Scientist: This site on the SCO1 protein homolog from Bacillus subtilis mixes nonpolar side chains with charges of both signs, mostly on loops. How does a helical minibinder cover the greasy parts while accommodating the charges?

The target sequence is: CGGQQIKDPLNYEVEPFTFQNQDGKNVSLESLKGEVWLADFIFTNCETICPPMTAHMTDLQKKLKAENIDVRIISFSVDPENDKPKQLKKFAANYPLSFDNWDFLTGYSQSEIEEFALKSFKAIVKKPEGEDQVIHQSSFYLVGPDGKVLKDYNGVENTPYDDIISDVKSASTLK

The starting binder, 90 residues long, is: HDNGGFSTQDLIRVVRSIIRDLRRENTRASRRLADELEFFVRFARRNDRHQATLEYLEALIRLVRFFMDNGDFTPVLRRLQRAWRLYRNQ

Here is the predicted structure of the unmutated complex.
Amino acid sequence: CGGQQIKDPLNYEVEPFTFQNQDGKNVSLESLKGEVWLADFIFTNCETICPPMTAHMTDLQKKLKAENIDVRIISFSVDPENDKPKQLKKFAANYPLSFDNWDFLTGYSQSEIEEFALKSFKAIVKKPEGEDQVIHQSSFYLVGPDGKVLKDYNGVENTPYDDIISDVKSASTLK
Amino acid sequence: HDNGGFSTQDLIRVVRSIIRDLRRENTRASRRLADELEFFVRFARRNDRHQATLEYLEALIRLVRFFMDNGDFTPVLRRLQRAWRLYRNQ
């Protein structure tokens, strides 16, 4: 009660999208409206930061479920040419995560995700010519029910689970 | 002959100077942009790969344009574009 508010929110507007999840099903920004969601950017061939990021988001999913907190989790592939739905599903199977409220997205071009991340999250995603690794942020993002990015967090080092959980609760009061 | 070229270390020095100026301004937007430039510096130091660094710099220039809604970052944009012109000619 006593609505705690997220202080100094980013308020970036997420661009409209309709992408495919790990089962080939469409997930759209419209389908997320009214929901609080967490986002990150990953790819399956990432040798450095994506395994710890996904492990940390898996831990966060477990903590949020234990508190019966209603939230969606969206992981955008930043290497969609290689990360087809089956590849994403196979990648996710390496973690004790649940697909009940977590979608791994693909079904777009490299230029589409690079533009989308920049416009929506002010986040750099860049796959340099001739490279197999993608430059991308190691952050988690909190998105409110109106499709605005509210806050970001370190997804690799010292991931602040308690702060994220508190902020998800606060964002849920904005419904 | 090419001792007068614009090296990755020269690029890093320019970007670090920009970071210092942004930190001095200390608005929310300038701090966030400074954080993005810090990631670039770490990338350029670790991966001294000219084409990848050039493409990341191009992405930063695009990013600064989106920050213009939150402040006047024209001097940052001009300095990055100048560094980009010098660096691409390596």
């Amino acid at each position: 009660c006593g609505g705690q508010q997220i202080k100094d929110p980013l308020n970036y507007e997420v661009e409209p999208f309709t992408f495919q999840n790990q089962d080939g099903k469409n997930v759209s920004l419209e389908s997320l409206k009214g929901e609080v969601w967490l986002a990150d950017f990953i790819f399956t061939n990432c040798e450095t930061i994506c395994p710890p990021m996904t492990a940390h988001m898996t831990d966060l999913q477990k903590k949020l479920k234990a508190e019966n907190i209603d939230v969606r989790i969206i992981s955008f592939s930043v290497d969609p040419e290689n990360d087809k739905p089956k590849q994403l599903k196979k990648f996710a199977a390496n973690y004790p995560l649940s697909f009940d409220n977590w979608d791994f997205l693909t079904g777009y071009s490299q230029s589409e995700i690079e533009e989308f991340a920049l416009k929506s999250f002010k986040a750099i995603v860049k796959k340099p010519e001739g490279e197999d690794q993608v430059i991308h942020q190691s952050s988690f993002y909190l998105v409110g029910p109106d499709g605005k990015v509210l806050k970001d967090y370190n997804g690799v080092e010292n991931t602040p689970y308690d702060d994220i959980i508190s902020d998800v609760k606060s964002a849920s009061t904005l419904k | 002959h090419d001792n007068g070229g614009f090296s990755t270390q020269d690029l890093i020095r320019v970007v670090r100077s920009i970071i210092r100026d942004l930190r001095r301004e200390n608005t929310r937007a300038s701090r966030r942009l400074a954080d993005e430039l810090e990631f670039f510096v770490r990338f350029a130091r670790r991966n001294d790969r000219h084409q990848a660094t050039l493409e990341y710099l191009e992405a930063l220039i695009r990013l600064v344009r989106f920050f213009m809604d939150n402040g006047d970052f024209t001097p940052v944009l001009r300095r990055l574009q100048r560094a980009w012109r010098l660096y691409r000619n390596q």

Colleague: We can compare variants, each built on the best design so far. All structures and binding effects here are computed estimates, untested by experiment.

Scientist: Tell me what the binder mutation E36H does to affinity for the target.

Colleague: It raises predicted affinity and is carried forward. On helix 2, Glu36 hydrogen-bonds to target Gln137, whereas His36 only grazes target Lys122, Ile124 and Gln137. Binder Phe39 also loses contact with that glutamine. These thinner contacts don't explain the gain, though removing a negative charge here may help.

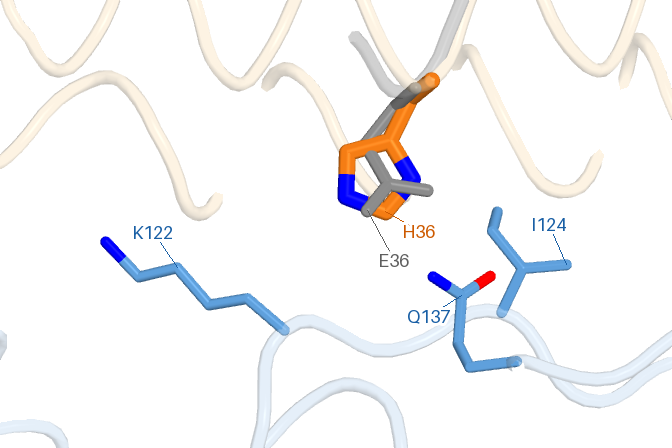
E36H is shown with the old side chain gray, the new one orange, and target Lys122, Ile124 and Gln137 blue. The close-ups each come from a single predicted structure, whose polar contacts are dashed; some don't hold up in repeat predictions, and the text doesn't count them.

Scientist: Say what R49D does to the interaction.

Colleague: Nothing notable; the predicted interaction holds, and Arg49 stays. This loop position trades a salt bridge with target Glu131 for a like charge beside it, and binder Arg62 leaves target Leu118. Perhaps the loops are mobile or solvated enough to soften the repulsion.

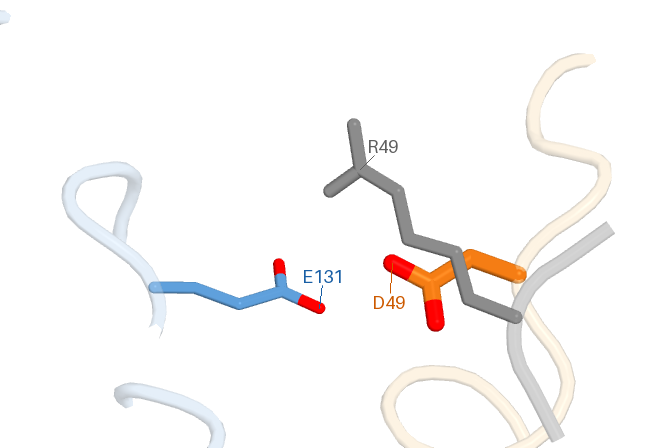
R49D is shown with target Glu131.

Scientist: Is the variant with D48G, V76Q and Y87F an improvement or a regression over the best design so far?

Colleague: Neither; predicted binding is on par, and none is kept. Binder position 48 lies in a loop, and 76 and 87 in helix 4. None makes lasting contact with the target before or after.

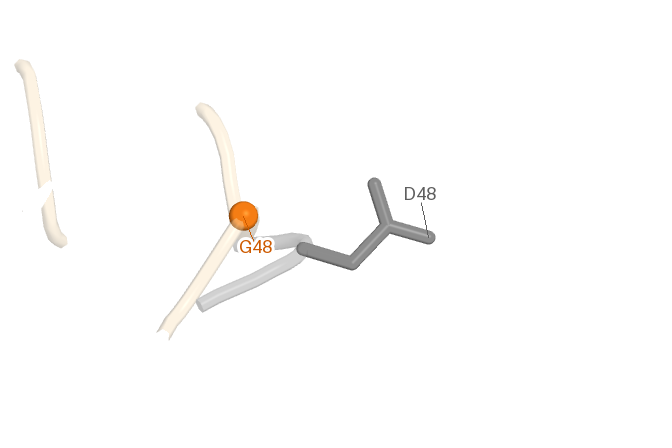
D48G is shown with no target residue close enough to draw.

Scientist: Assess whether R28Y, R49H and Y56W together damage binding.

Colleague: They do; predicted binding suffers badly, and they are dropped. Beforehand, Arg28 on helix 2 pairs with target Asp8, Arg49 pairs with target Glu131, and Tyr56 on helix 3 rests against target Ile124 and Ile135. The variant cannot be placed reliably, so its contacts are unknown. Tryptophan might crowd the isoleucines, but no single mutation can be blamed.

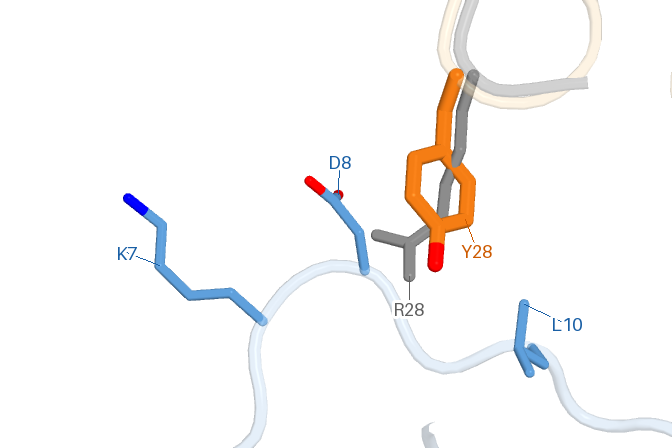
R28Y is shown with target Lys7, Asp8 and Leu10.

Scientist: What does Y87W do to affinity?

Colleague: It lowers predicted affinity, so Tyr87 stays. Neither ring on helix 4 steadily touches the target, so contacts don't explain this. Since phenylalanine is tolerated in an earlier combination, the bulkier tryptophan may disturb the binder's own packing.

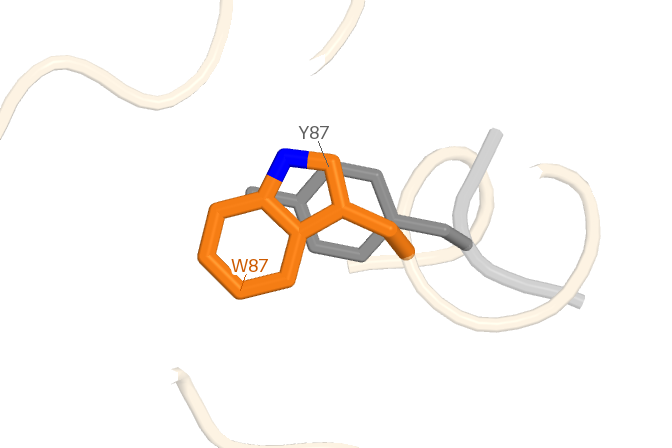
Y87W is shown with no target residue near enough to draw.

Scientist: Say what R28E, E55W and F66Y do to the interaction.

Colleague: They loosen it greatly in the prediction, and none is kept. With no dependable placement for the variant, we can only consider what is at risk. Glu28 would bring a like charge toward target Asp8. On helix 3, Trp55 cannot keep Glu55's salt bridge to target Lys126, and Tyr66 adds a hydroxyl where Phe66 lies against target Leu118, Lys119 and Lys122. Any of these could contribute.

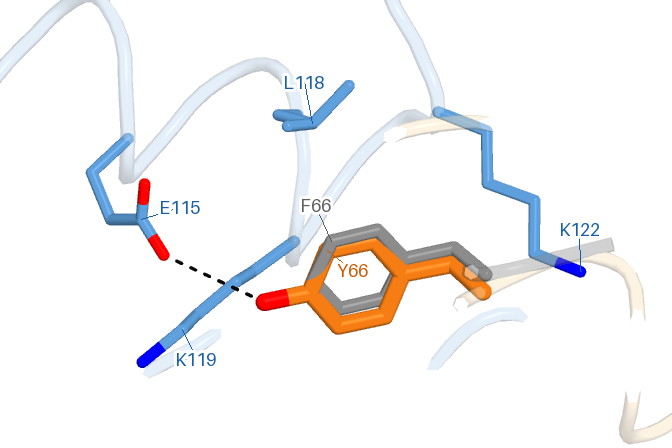
F66Y is shown with target Glu115, Leu118, Lys119 and Lys122.

Scientist: Is combining R28Q, F39R and F67Y an improvement or a regression?

Colleague: An improvement in predicted binding, and all three are carried forward. Gln28 gives up the salt bridge to target Asp8 but hydrogen-bonds to its side chain and backbone. On helix 2, Arg39 brushes target Gln137, where Phe39 has no lasting contact. On helix 3, Tyr67 keeps the ring contact with target Lys122 and adds a hydrogen bond to target Tyr12, while binder Asn70 loses its bond to that lysine. The new hydroxyl may help, but this trial cannot apportion credit.

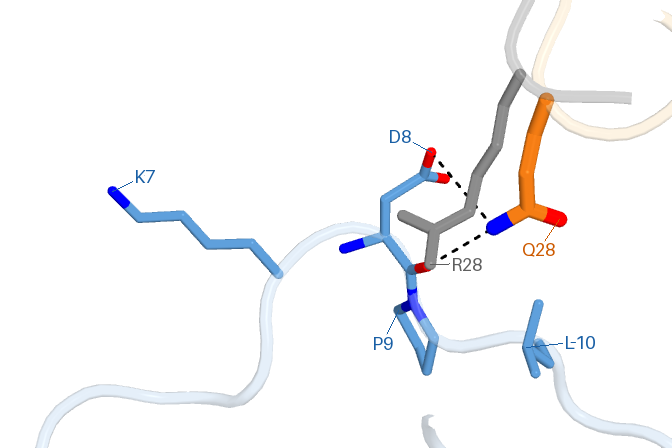
R28Q is shown with target Lys7, Asp8, Pro9 and Leu10.

Scientist: Assess whether R32Y with F43M damages binding.

Colleague: It does; modelled binding suffers severely, and both helix 2 mutations are dropped. Arg32 touches target Leu10, hydrogen-bonds to target Tyr12 and forms a salt bridge with target Asp152. Tyr32 loses all that and bonds to the target backbone at Phe121 and Lys122. Met43, like Phe43, touches target Ile135. Elsewhere, binder His36 gains contacts while Gln28, Arg49 and Ala59 lose some. Losing Arg32's charge pair is a plausible cause, though the methionine may share responsibility.

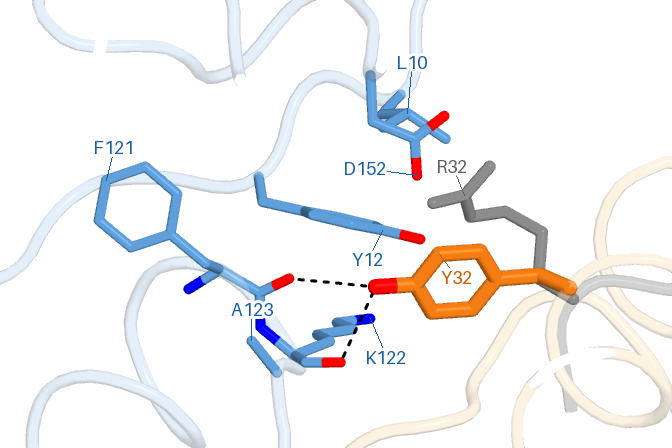
R32Y is shown with target Leu10, Tyr12, Phe121, Lys122, Ala123 and Asp152.

Scientist: Tell me what F43Y does to affinity.

Colleague: It leaves predicted affinity about unchanged, so Phe43 stays. Either ring lies against target Ile135, suggesting that the hydroxyl adds little. Binder Glu55 gains contact with target Glu129, while binder Tyr67 loses its hydrogen bond to target Tyr12.

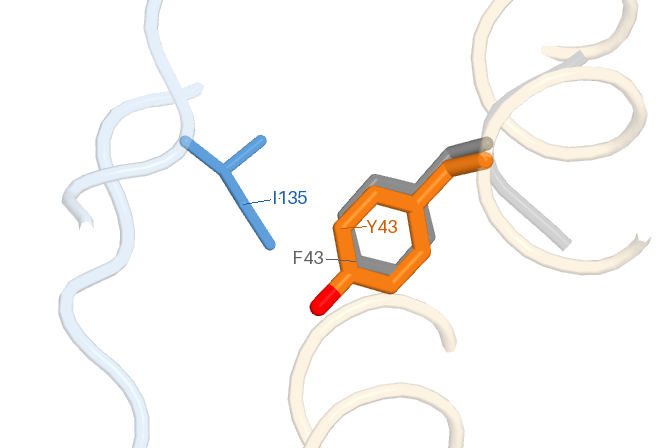
F43Y is shown with target Ile135.

Scientist: What do F43Y and N70E together do to the interaction?

Colleague: They tighten it slightly in the prediction, and both are carried forward. Tyr43 still meets target Ile135. On helix 3, Asn70 only skims target Lys122, whereas Glu70 forms a salt bridge with it and both touches and hydrogen-bonds to target Tyr12. Binder Asp69 also pairs with the lysine, though binder Gln28 and Ala59 lose contacts. Since F43Y alone is neutral, the longer, charged glutamate probably supplies the small gain.

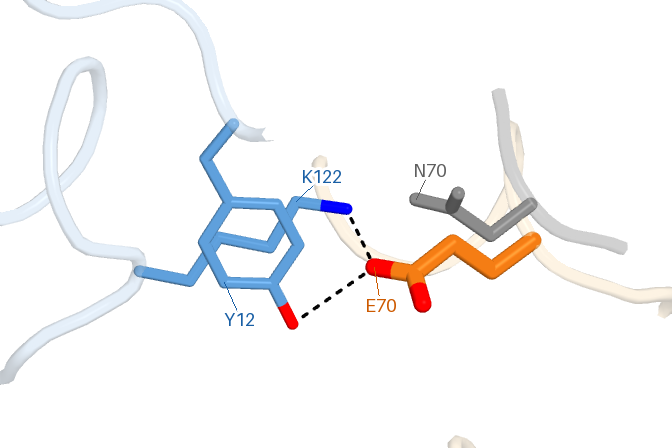
N70E is shown with target Tyr12 and Lys122.

Scientist: Is the Q28R, H36Q and F66V variant an improvement or a regression?

Colleague: Neither; it is predicted to bind on par and is not kept. Arg28 restores the salt bridge to target Asp8. Gln36 bonds to target Gln137, replacing the bond His36 now makes to the backbone of target Lys122. Val66 loses target Lys119 but keeps target Leu118 and the backbone hydrogen bond to Lys122. A smaller nonpolar side chain seems adequate there, at least in this combination.

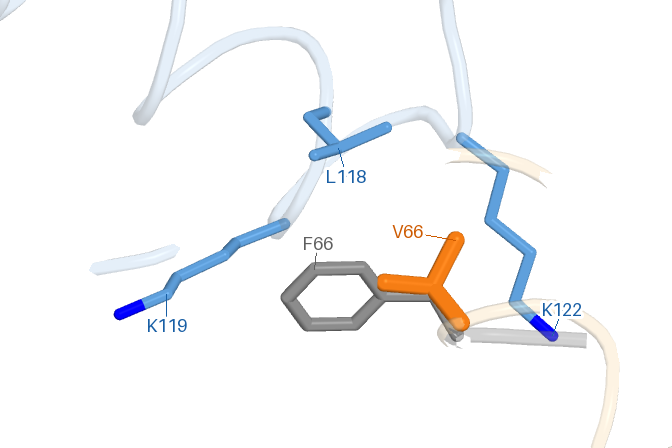
F66V is shown with target Leu118, Lys119 and Lys122.

Scientist: Assess whether Q28R alone damages binding.

Colleague: It doesn't; predicted binding is stable, and Gln28 stays. Both side chains hydrogen-bond to the backbone of target Asp8. Arginine adds a salt bridge there, a bond to the backbone of target Pro9 and contact with target Leu10. The costs of ordering and desolvating it may offset those additions.

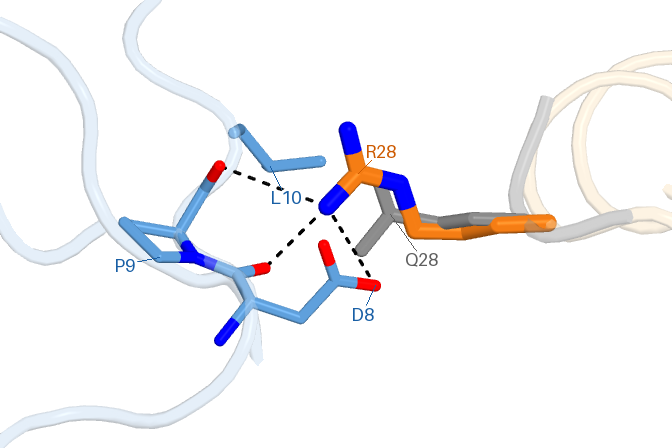
Q28R is shown with target Asp8, Pro9 and Leu10.

Scientist: Tell me what G4D with H36N does to affinity.

Colleague: It leaves computed affinity essentially unchanged, and neither is kept. Binder position 4, in a loop, makes no lasting target contact either way. Asn36 swaps histidine's bond to the backbone of target Lys122 for one to target Gln137. Histidine, glutamine and asparagine all seem acceptable, which fits the idea that glutamate's charge is the drawback here.

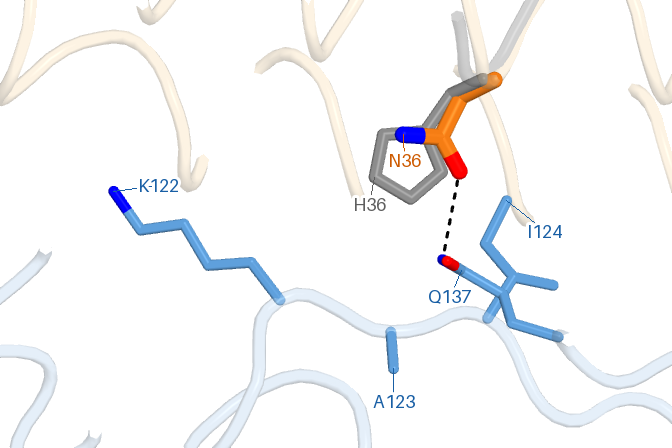
H36N is shown with target Lys122, Ala123, Ile124 and Gln137.

Scientist: Say what R49K, E55F and E70I do to the interaction.

Colleague: They loosen the modelled interaction sharply and are dropped. Lys49 preserves the salt bridge to target Glu131. Phe55 still lies along the target loop but loses the salt bridge to its Lys126 and the hydrogen bond to its Glu129 backbone. Ile70 lets go of target Tyr12 and Lys122, and binder Phe66 and Asp69 lose their polar links to that lysine. Removing the acidic partners of both lysines probably hurts, though the mutations are not separated.

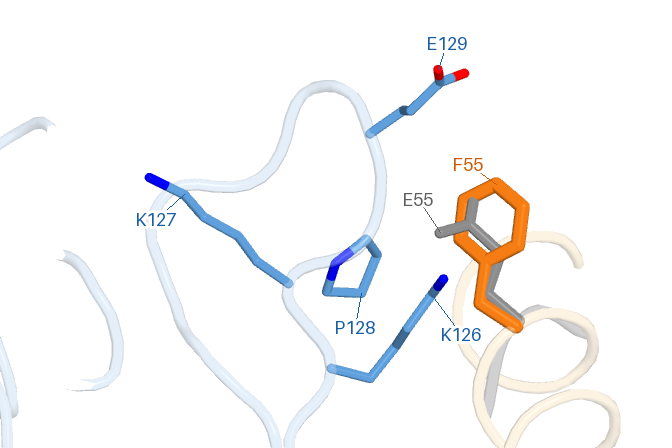
E55F is shown with target Lys126, Lys127, Pro128 and Glu129.

Scientist: Is Q28K with E70D an improvement or a regression?

Colleague: Neither; predicted binding is on par, so the best design so far stands. Lys28 adds a salt bridge to target Asp8. The shorter Asp70 keeps its salt bridge to target Lys122 but no longer reaches target Tyr12, and binder Asp69 loses its pairing. Charge may matter more than reach at position 70, unless Lys28 masks a loss.

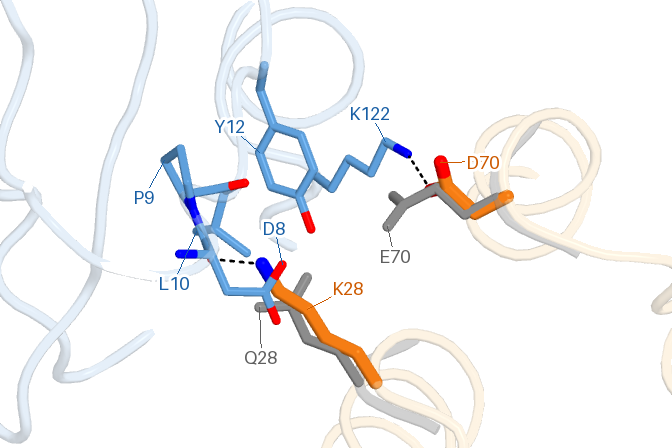
Q28K and E70D are shown with target Asp8, Pro9, Leu10, Tyr12 and Lys122.

Scientist: Which design is best overall?

Colleague: The one carrying R28Q, E36H, F39R, F43Y, F67Y and N70E. It is predicted to bind far better than the start, with a confidently modelled interface.

Its sequence is: HDNGGFSTQDLIRVVRSIIRDLRRENTQASRRLADHLERFVRYARRNDRHQATLEYLEALIRLVRFYMDEGDFTPVLRRLQRAWRLYRNQ

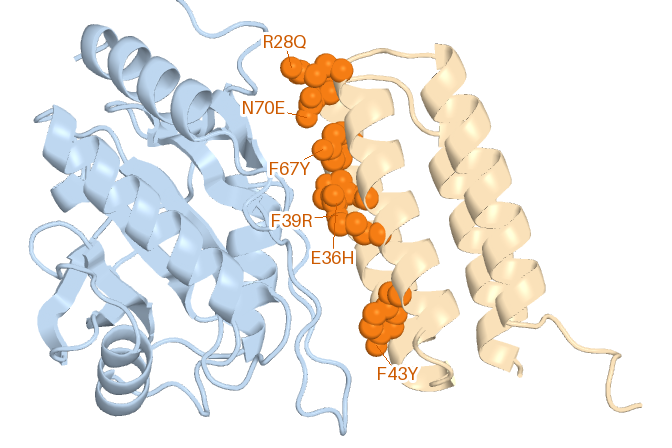
The final complex shows the target in pale blue and the binder in pale orange, with side chains that differ from the start as orange spheres.

Scientist: What does this target want from a binder?

Colleague: The predictions favor a nonpolar center bordered by matched charges. On helix 3, binder Tyr56, Leu60, Leu63 and Phe66 cover target Leu118, Ile124 and Ile135, helped by phenylalanine or tyrosine at binder position 43. Valine appears tolerable at 66, and the binder leucines' role is inferred from contacts alone.

Around that center, the favored design has Arg32 facing target Asp152, Glu55 facing target Lys126, Arg39 reaching target Gln137, and Tyr67 and an acid at 70 meeting target Lys122. Binder position 36 suits an uncharged polar side chain, 28 accepts glutamine, arginine or lysine, and the salt bridge at 49 seems dispensable.

The predictions disfavor glutamate at 36 and tryptophan at 87. On the less certain evidence of combined mutations, they also argue against aromatics at 28, 32 or 55, an acid at 28, larger rings at 56 or 66, and a nonpolar residue at 70.